# Fitting a nanobody to the bacterial ribosomal protein uS19

How do you grip a surface that is greasy in some places and charged in others? Our site on uS19, a protein of the bacterial small ribosomal subunit, mixes leucines and valines with glutamates, lysines and arginines, across both helices and loops. A binder has to cover the hydrophobic parts without stranding the polar groups beside them.

Here is the target: MSDTKTNKGFVEERLLGRILEMNRKGEKKLVKTWSRRSYVVEEMVGHTIAIHNGKTHVPVYISKAMVGHRLGEFALTRNFHGHTVPTARTSALR

And here is the starting nanobody: DVQLQASGGGSVQAGGSLRLSCVASQNKFKNIAMGWYRQVPGSQRERVALIFGDIIEEAGSVEGRFTISRDNAKNSIYLQMNNLKPEDSAVYYCRAIRRFIYWGQGTQVTVSS

Folding the sequences together gives this model.
């Protein structure tokens, strides 16, 4: 059984438009996005997309093998979180 | 939803030409990124050409032999394929993207030497 939505991946229109414009210009500038749910399409291959993980934009180079996966799969949403872990002096200059 | 119907495939001798057509069933056609992809059995689909508004991309692998165009009144895109080579033999797919990715059924192109 297959619904008409089987194999359909979401792609945010603004993200796609930015990628296509850069392809037309031959540019490979970093593209920031919050659209973790967008699927990787072939047009994105060779770009570096900075994908928001809840705290920061994680830059991810897009390869052909990533096509068909969601962008969010490649930006960790949470490595560890909660309260501060002890680290070397970070508190002095914040 | 967008439904896509691709046609125009067939058999030709090397050096020949074909024109593929893809009709989109609905919608504001101008805001849809559409394109042609091809696939040889056992390989991944390869992008051939894409059109989105004024943006046109054509794959380097087709060496300028293929031209994508659009007719908004007919909700259609076309792929004019000239100087066909046996390596162009594949199933050609129409694809549309507007919030979702839609694929048409393929149309077979066979180029004999």
């Amino acid at each position: 059984m297959s619904d008409t939505k089987t194999n359909k991946g979401f792609v945010e229109e603004r993200l796609l438009g930015r990628i296509l414009e850069m392809n037309r210009k031959g540019e490979k500038k970093l593209v920031k996005t919050w659209s973790r749910r967008s699927y990787v399409v072939e047009e994105m291959v060779g770009h570096t997309i900075a994908i928001h993980n809840g705290k920061t934009h994680v830059p991810v180079y897009i390869s052909k093998a990533m096509v068909g996966h969601r962008l969010g799969e490649f930006a960790l949403t949470r490595n560890f979180h909660g309260h501060t872990v002890p680290t070397a002096r970070t508190s002095a200059l914040r | 939803d967008v439904q896509l119907q691709a046609s125009g495939g067939g058999s030709v001798q090397a050096g020949g030409s074909l024109r593929l057509s893809c009709v989109a069933s609905q919608n504001k056609f101008k805001n849809i990124a559409m394109g042609w992809y091809r696939q040889v059995p056992g390989s991944q689909r390869e992008r051939v050409a894409l059109i989105f508004g004024d943006i046109i991309e054509e794959a380097g692998s087709v060496e300028g032999r293929f031209t994508i165009s659009r007719d908004n009144a007919k909700n259609s895109i076309y792929l004019q394929m000239n100087n066909l080579k046996p390596e162009d033999s594949a199933v050609y797919y129409c694809r549309a993207i507007r919030r979702f990715i839609y694929w048409g059924q393929g149309t077979q192109v066979t180029v004999s030497s």

Numbering runs sequentially along each chain, with no antibody scheme. Every structure and every change in binding you will meet is computed, and none is measured.

At the outset, the binder's CDR3 lies along the target loop from Lys8 to Val11, and its Arg95 and Arg98 pair with target Glu43 and Glu13. CDR2 covers the target helix around Leu20, while framework residues Tyr37 and Arg47 meet target Glu42 and Glu43. Each round mutates the binder and is compared with the running best, initially this design.

## Round 1: Arg95Gln, Phe100Ile, Ile101Thr

This trio is predicted to be severely damaging, so the starting design stays. Binder Arg95 forms a salt bridge with target Glu43, Phe100 rests on target Lys8 and Phe10, and Ile101 on target Gly9, Val11 and Val41. The variant gives up a charge, a ring and some hydrophobic surface all at once, and cannot be placed reliably. Any of these losses could be responsible.

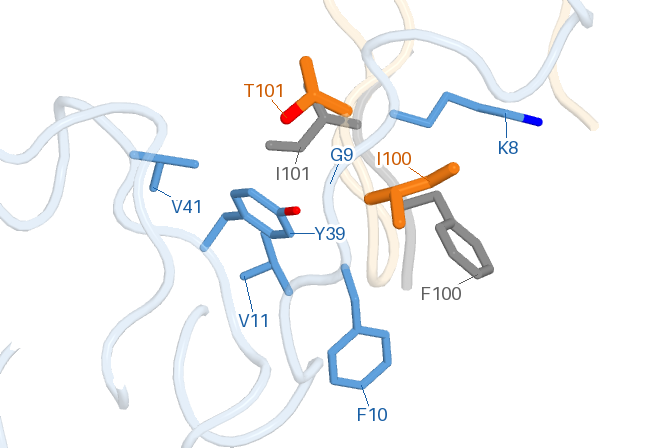
Ile101Thr and Phe100Ile are overlaid on the earlier pose near target Lys8, Phe10, Val11 and Val41, with old side chains gray, new ones orange and target residues blue. Each close-up shows one of several predicted models, with close polar atoms joined by dashes; the text goes by what most predictions agree on, which may be fewer bonds.

## Round 2: Leu50Ile, Phe52Tyr

Together these are predicted to be strongly advantageous, and both enter the running best. Binder Ile50 touches target Leu20 and Glu43, just as leucine does. Tyr52 keeps target Leu20 and extends to Gly17, where the absence of a side chain may let a ring approach the helix. Binder Ile55 also gains target Glu21, although Glu57 loses its hydrogen bond to target Asn23. Broader helix coverage could explain the gain, which belongs to the pair.

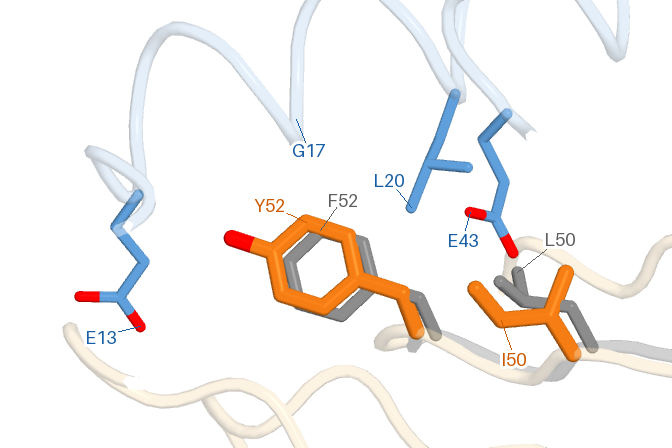
Leu50Ile and Phe52Tyr are shown with target Glu13, Gly17, Leu20 and Glu43.

## Round 3: Glu57Leu, Arg99Lys, Ile101Ala

The combination is predicted to be very damaging and is dropped. In the running best, binder Glu57 lies against target Asn23, while Arg99 rests on target Phe10 and hydrogen-bonds to Val11, backbone to backbone. No dependable pose emerges for the variant. Alanine at 101 could still bond through its backbone to target Gly9, but its methyl group seems too small to cover target Val11 and Val41.

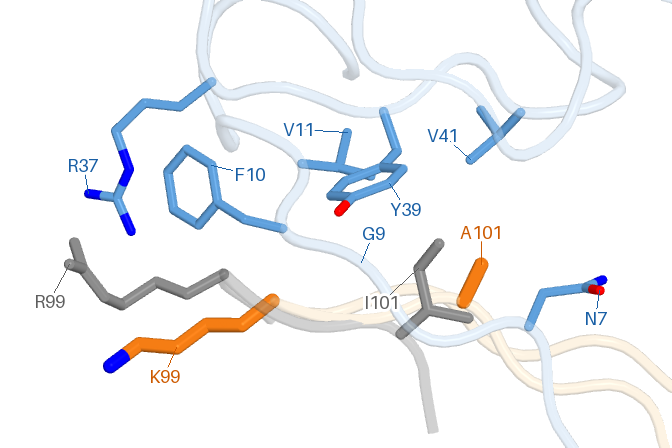
Ile101Ala and Arg99Lys appear beside target Gly9, Phe10, Val11 and Val41.

## Round 4: Ile50Leu, Arg99Gly

This pair is predicted to be advantageous and is carried forward. The restored binder Leu50 touches the same target residues as isoleucine. Gly99 gives up the packing on target Phe10, keeps the backbone bond to Val11, and adds one from its backbone to target Glu13. Perhaps glycine lets the loop settle more comfortably. Meanwhile, binder Glu57 regains its bond to target Asn23, and the contacts with target Gly17 and Glu21 disappear, so neither mutation can claim sole credit.

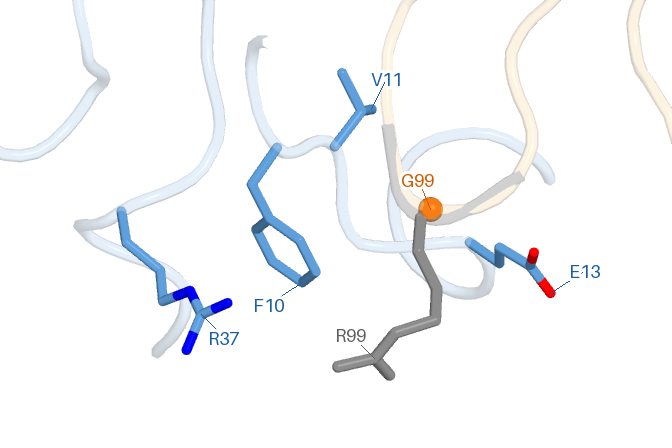
Arg99Gly is drawn with target Phe10, Val11, Glu13 and Arg37.

## Round 5: Ile55Gln, Ile97Val

These mutations are predicted to be highly damaging, and we keep neither. Binder Val97 still meets target Val11 and Leu16, but polar Gln55 holds only target Arg24, letting go of Leu20. The pose shifts, and binder Tyr37 and Arg47 lose their hydrogen bonds to target Glu43 and Glu42. Arg47 gains a salt bridge to Glu42, yet comes close to the like charge of target Lys64. Thinner hydrophobic cover and that repulsion may both contribute.

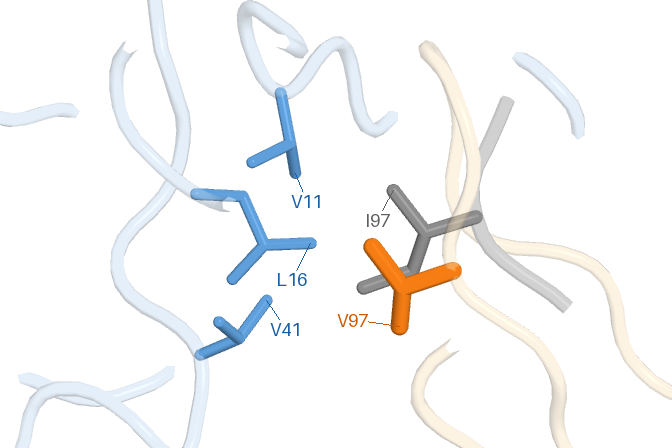
Ile97Val is seen among target Val11, Leu16 and Val41.

## Round 6: Gly99Ala, Tyr102Ser

The variant is predicted to be severely damaging and is set aside. Binder Gly99 bonds through its backbone to target Val11 and Glu13, whereas Tyr102 only grazes target Lys8. With no reliable new pose, the contacts leave the result unexplained. Simple crowding at 99 is a doubtful answer, since arginine fits there in earlier designs.

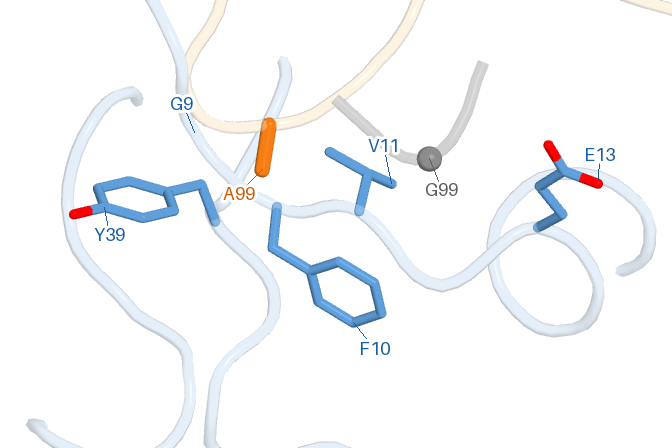
Gly99Ala is superimposed on the earlier pose beside target Phe10, Val11 and Glu13.

## Round 7: Ile55Val, Ile101Leu

Here the pairing is predicted to be very damaging, leaving the running best unchanged. Binder Val55 keeps target Arg24 but no longer reaches Leu20. Leu101 retains the backbone bond to target Gly9 and touches target Val11 and Val41, but stops packing on Gly9. Binder Arg47, Asp54 and Glu57 also lose polar links to target Glu42, Arg24 and Asn23, respectively. Both replacements are hydrophobic, which suggests that length and branching matter too.

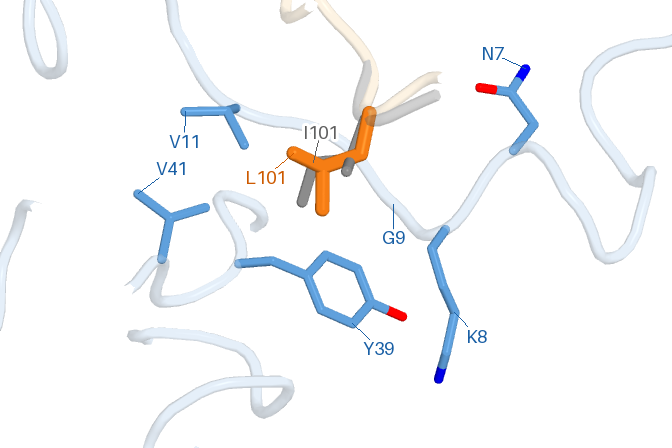
Ile101Leu is pictured with target Gly9, Val11, Tyr39 and Val41.

## Round 8: Leu50Asn, Tyr52Phe, Phe100Tyr

As a set, these are predicted to be advantageous, and they give us a new running best. Binder Tyr100 adds target Gly9 to the Lys8 and Phe10 that phenylalanine covers, and Phe52 stays on target Leu20. Asn50 leaves Leu20 and only brushes target Glu42 and Glu43. The pose moves, costing binder Tyr37 and Arg47 their hydrogen bonds to those glutamates, so these bonds appear dispensable. Closer contact with the target loop may compensate, though no mutation is tested alone.

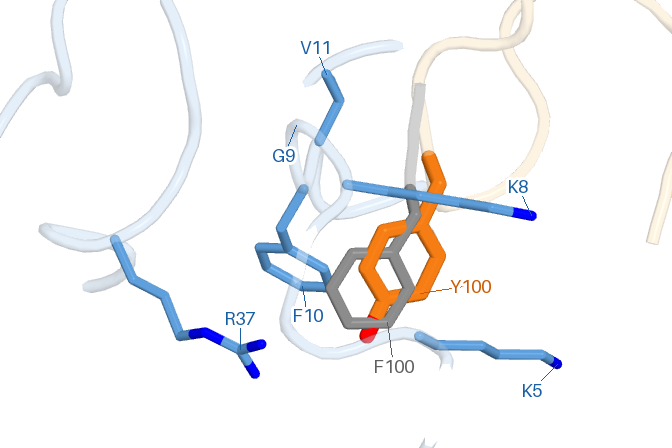
Phe100Tyr is displayed against target Lys8, Gly9 and Phe10.

## Round 9: Arg98Met, Tyr100Leu

This change is predicted to be highly damaging, and we discard it. Binder residue 98 only skims target Glu13 before and after, but methionine removes the complementary charge. Leu100 keeps target Phe10 and loses Lys8 and Gly9, plausibly because it lacks a broad, flat ring. In the shifted pose, binder Tyr37 and Arg47 recover their hydrogen bonds but stop packing on target Glu42, and binder Ile97 leaves target Val41.

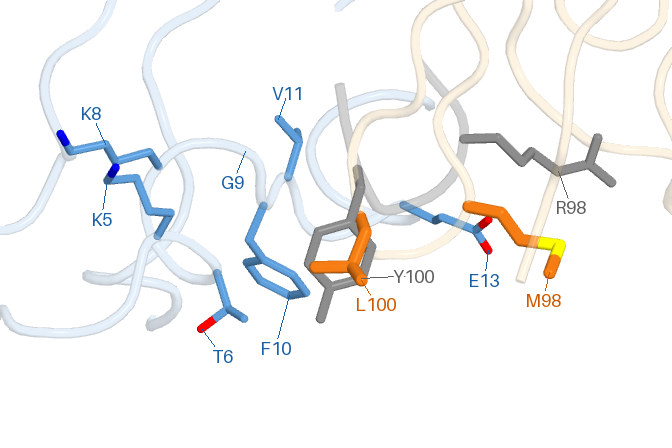
Tyr100Leu and Arg98Met are shown alongside target Lys8, Gly9, Phe10 and Glu13.

## Round 10: Arg95Asn, Tyr100Met, Ile101Ser

Made together, the three are predicted to be severely damaging, so none is retained. The variant has no trustworthy pose, and we must reason from the old one. Binder Asn95 cannot form a salt bridge with target Glu43, Met100 offers no ring to target Lys8, Gly9 and Phe10, and small, polar Ser101 seems a poor partner for the target's valines.

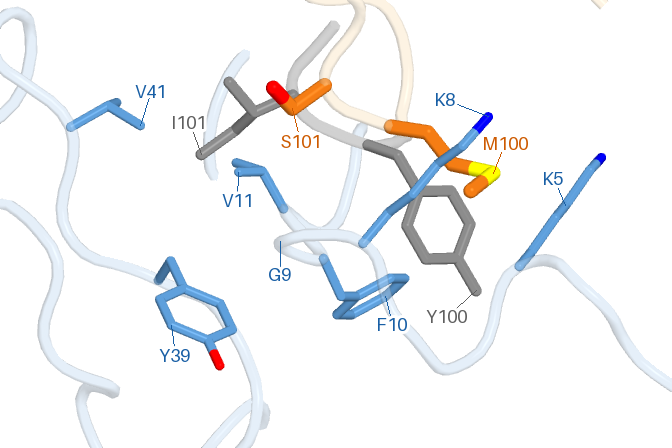
Ile101Ser and Tyr100Met are laid over the earlier pose near target Lys8, Phe10, Val11 and Val41.

## Round 11: Asn50Asp, Tyr102Arg

The running best stays, because this pair is predicted to be very damaging. Binder Asn50 sits at the edge of target Glu42 and Glu43, and Tyr102 has no persistent contact. Aspartate would bring a negative charge toward those acids. Repulsion is a reasonable guess, but the variant cannot be positioned with confidence, and Arg102 may share the blame.

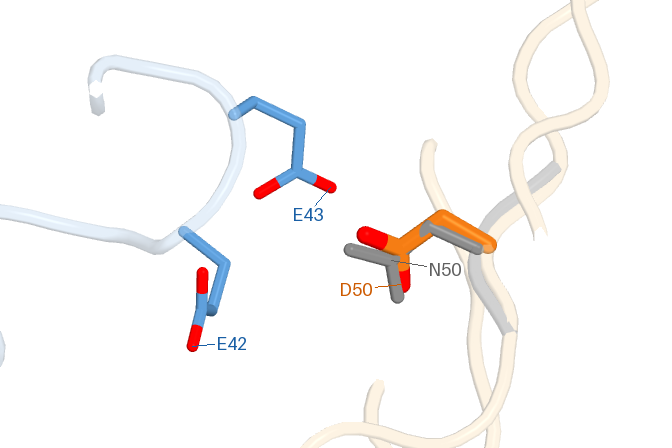
Asn50Asp is overlaid on the earlier pose next to target Glu42 and Glu43.

## Round 12: Phe52Tyr, Arg95Tyr, Arg98His

This set is predicted to be highly damaging and goes no further. The modelling finds no convincing pose. Tyrosine at binder position 52 sits on target Leu20 in earlier running bests, making it the less likely cause. Suspicion falls on removing the binder arginines that face target Glu43 and Glu13, since tyrosine is neutral and histidine mostly so.

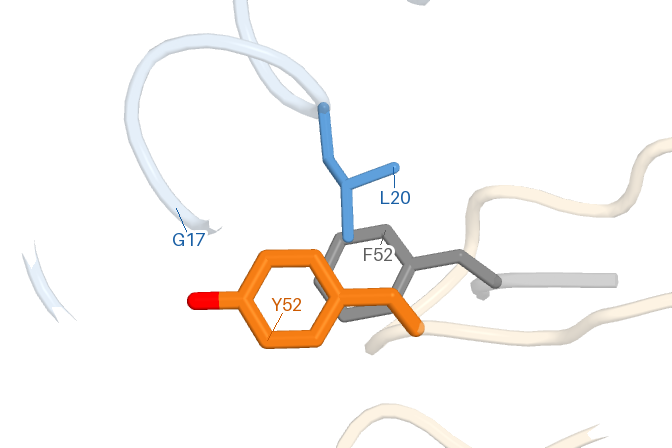
Phe52Tyr appears with target Gly17 and Leu20.

## Round 13: Arg95Gln, Arg98Lys

These two are predicted to be severely damaging, and both arginines stay. Binder Lys98 preserves the positive charge near target Glu13, whereas Gln95 forfeits the salt bridge to target Glu43. The variant has no secure placement. Losing that bridge is the simplest explanation, although lysine may also be an imperfect substitute.

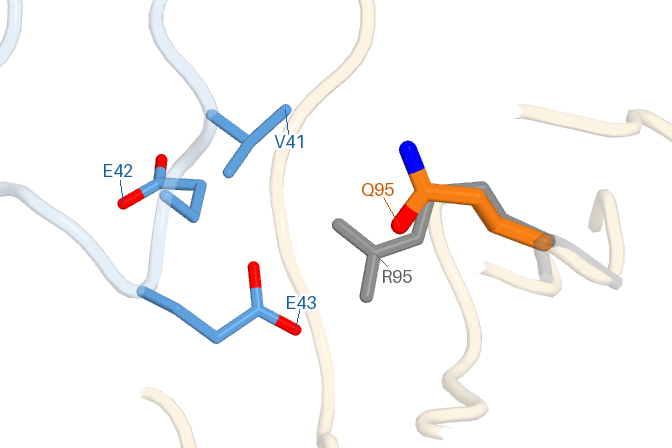
Arg95Gln is superimposed on the earlier pose by target Val41, Glu42 and Glu43.

## Round 14: Gly99Glu, Ile101Gln

We leave this pair behind, as it is predicted to be very damaging. Binder Gly99 and Ile101 bond to the backbone of target Val11 and Gly9, but the variant yields no reliable pose. Glu99 would put an acid near target Glu13, and Gln101 an amide against target Val11 and Val41. Either mismatch could unsettle the loop.

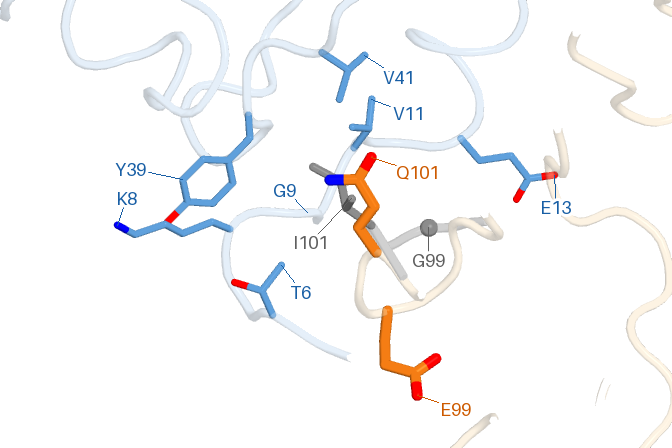
Ile101Gln and Gly99Glu are drawn with target Gly9, Val11, Glu13 and Val41.

## Round 15: Phe52Val, Arg98Asn

The double mutation is predicted to be damaging and is not adopted. Binder Val52 still touches target Leu20, and Asn98, like arginine, makes only glancing contact with target Glu13. The partners are unchanged, so they do not explain the decline. A smaller hydrophobic surface or weaker electrostatic attraction might.

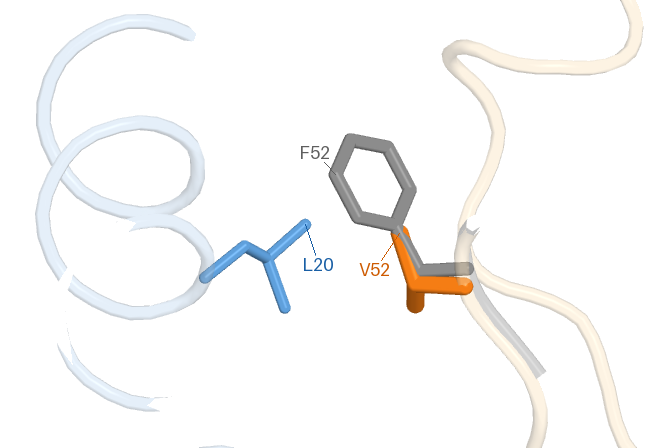
Phe52Val is pictured beside target Leu20.

## Round 16: Arg95Trp, Gly99Leu

In combination these are predicted to be highly damaging, and the running best stands. Binder Trp95 offers bulk but no charge to target Glu43, while Leu99 adds a branched side chain at the backbone link to target Val11. Without a credible pose we cannot separate their effects, though the outcome matches the other losses of Arg95.

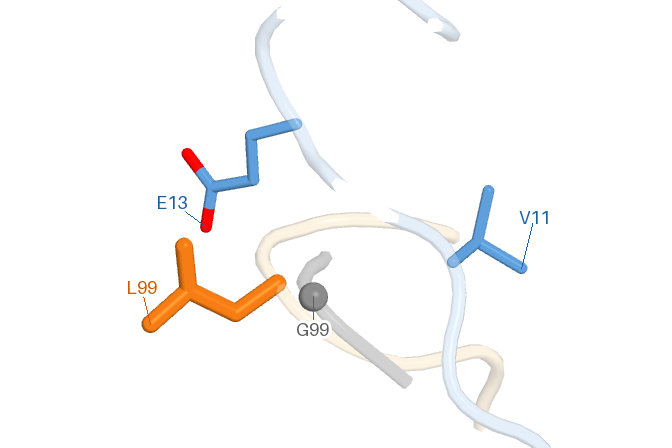
Gly99Leu is laid over the earlier pose near target Val11 and Glu13.

## Round 17: Lys28Val, Tyr100Phe, Ile101Leu

The triple mutation is predicted to be severely damaging and is not kept. Binder Lys28, in CDR1, has no lasting target contact, and phenylalanine at 100 serves in earlier running bests. That points tentatively to Leu101, also present in round 7, whose different branching may fit target Gly9, Val11 and Val41 less well. No dependable pose is available to check this.

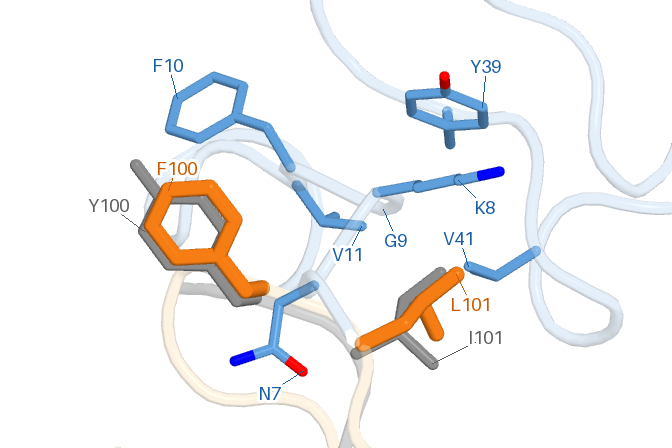
Ile101Leu and Tyr100Phe are shown with target Lys8, Gly9, Phe10, Val11 and Val41.

## The resulting design

The overall best comes from round 8: DVQLQASGGGSVQAGGSLRLSCVASQNKFKNIAMGWYRQVPGSQRERVANIFGDIIEEAGSVEGRFTISRDNAKNSIYLQMNNLKPEDSAVYYCRAIRGYIYWGQGTQVTVSS

It differs from the start by Leu50Asn, Arg99Gly and Phe100Tyr. Together these are predicted to be strongly advantageous, and the interface is modelled with confidence.

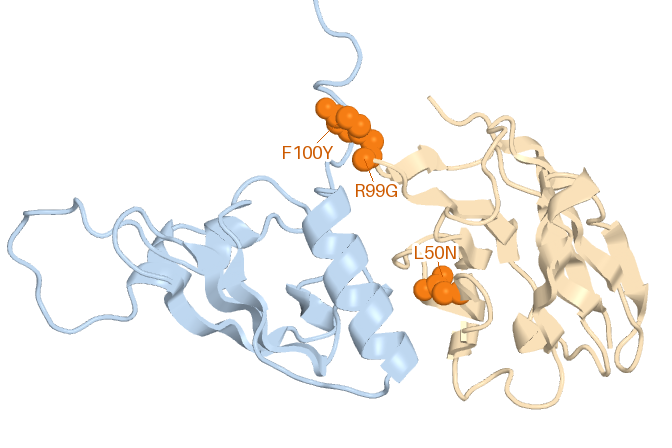
The whole final complex shows the target in pale blue, the binder in pale orange and the side chains that differ from the start as orange spheres.

## What this target wants

The predictions favor a CDR3 that pairs its backbone with target Gly9 and Val11, through binder positions 101 and 99. They prefer glycine at 99, though arginine also fits, and an aromatic ring at 100, with tyrosine spanning target Lys8 to Phe10. Isoleucines at binder 97 and 101 cover target Val11 and Val41, with Ile97 also reaching Leu16. Binder Arg95 supplies the salt bridge to target Glu43, and Arg98 seems worth keeping near Glu13.

Outside CDR3, the models favor an aromatic at binder 52 on target Leu20, isoleucine at 55 against target Arg24, and framework Tyr37 and Arg47 resting on target Glu42. Binder position 50 accepts leucine, isoleucine or neutral asparagine.

They disfavor replacing binder Arg95 or Ile101, even with leucine for the latter, removing the ring at 100, and placing acids at 50 or 99 near the target's glutamates. Since every mutation is tried in company, these preferences remain inferences from predicted outcomes.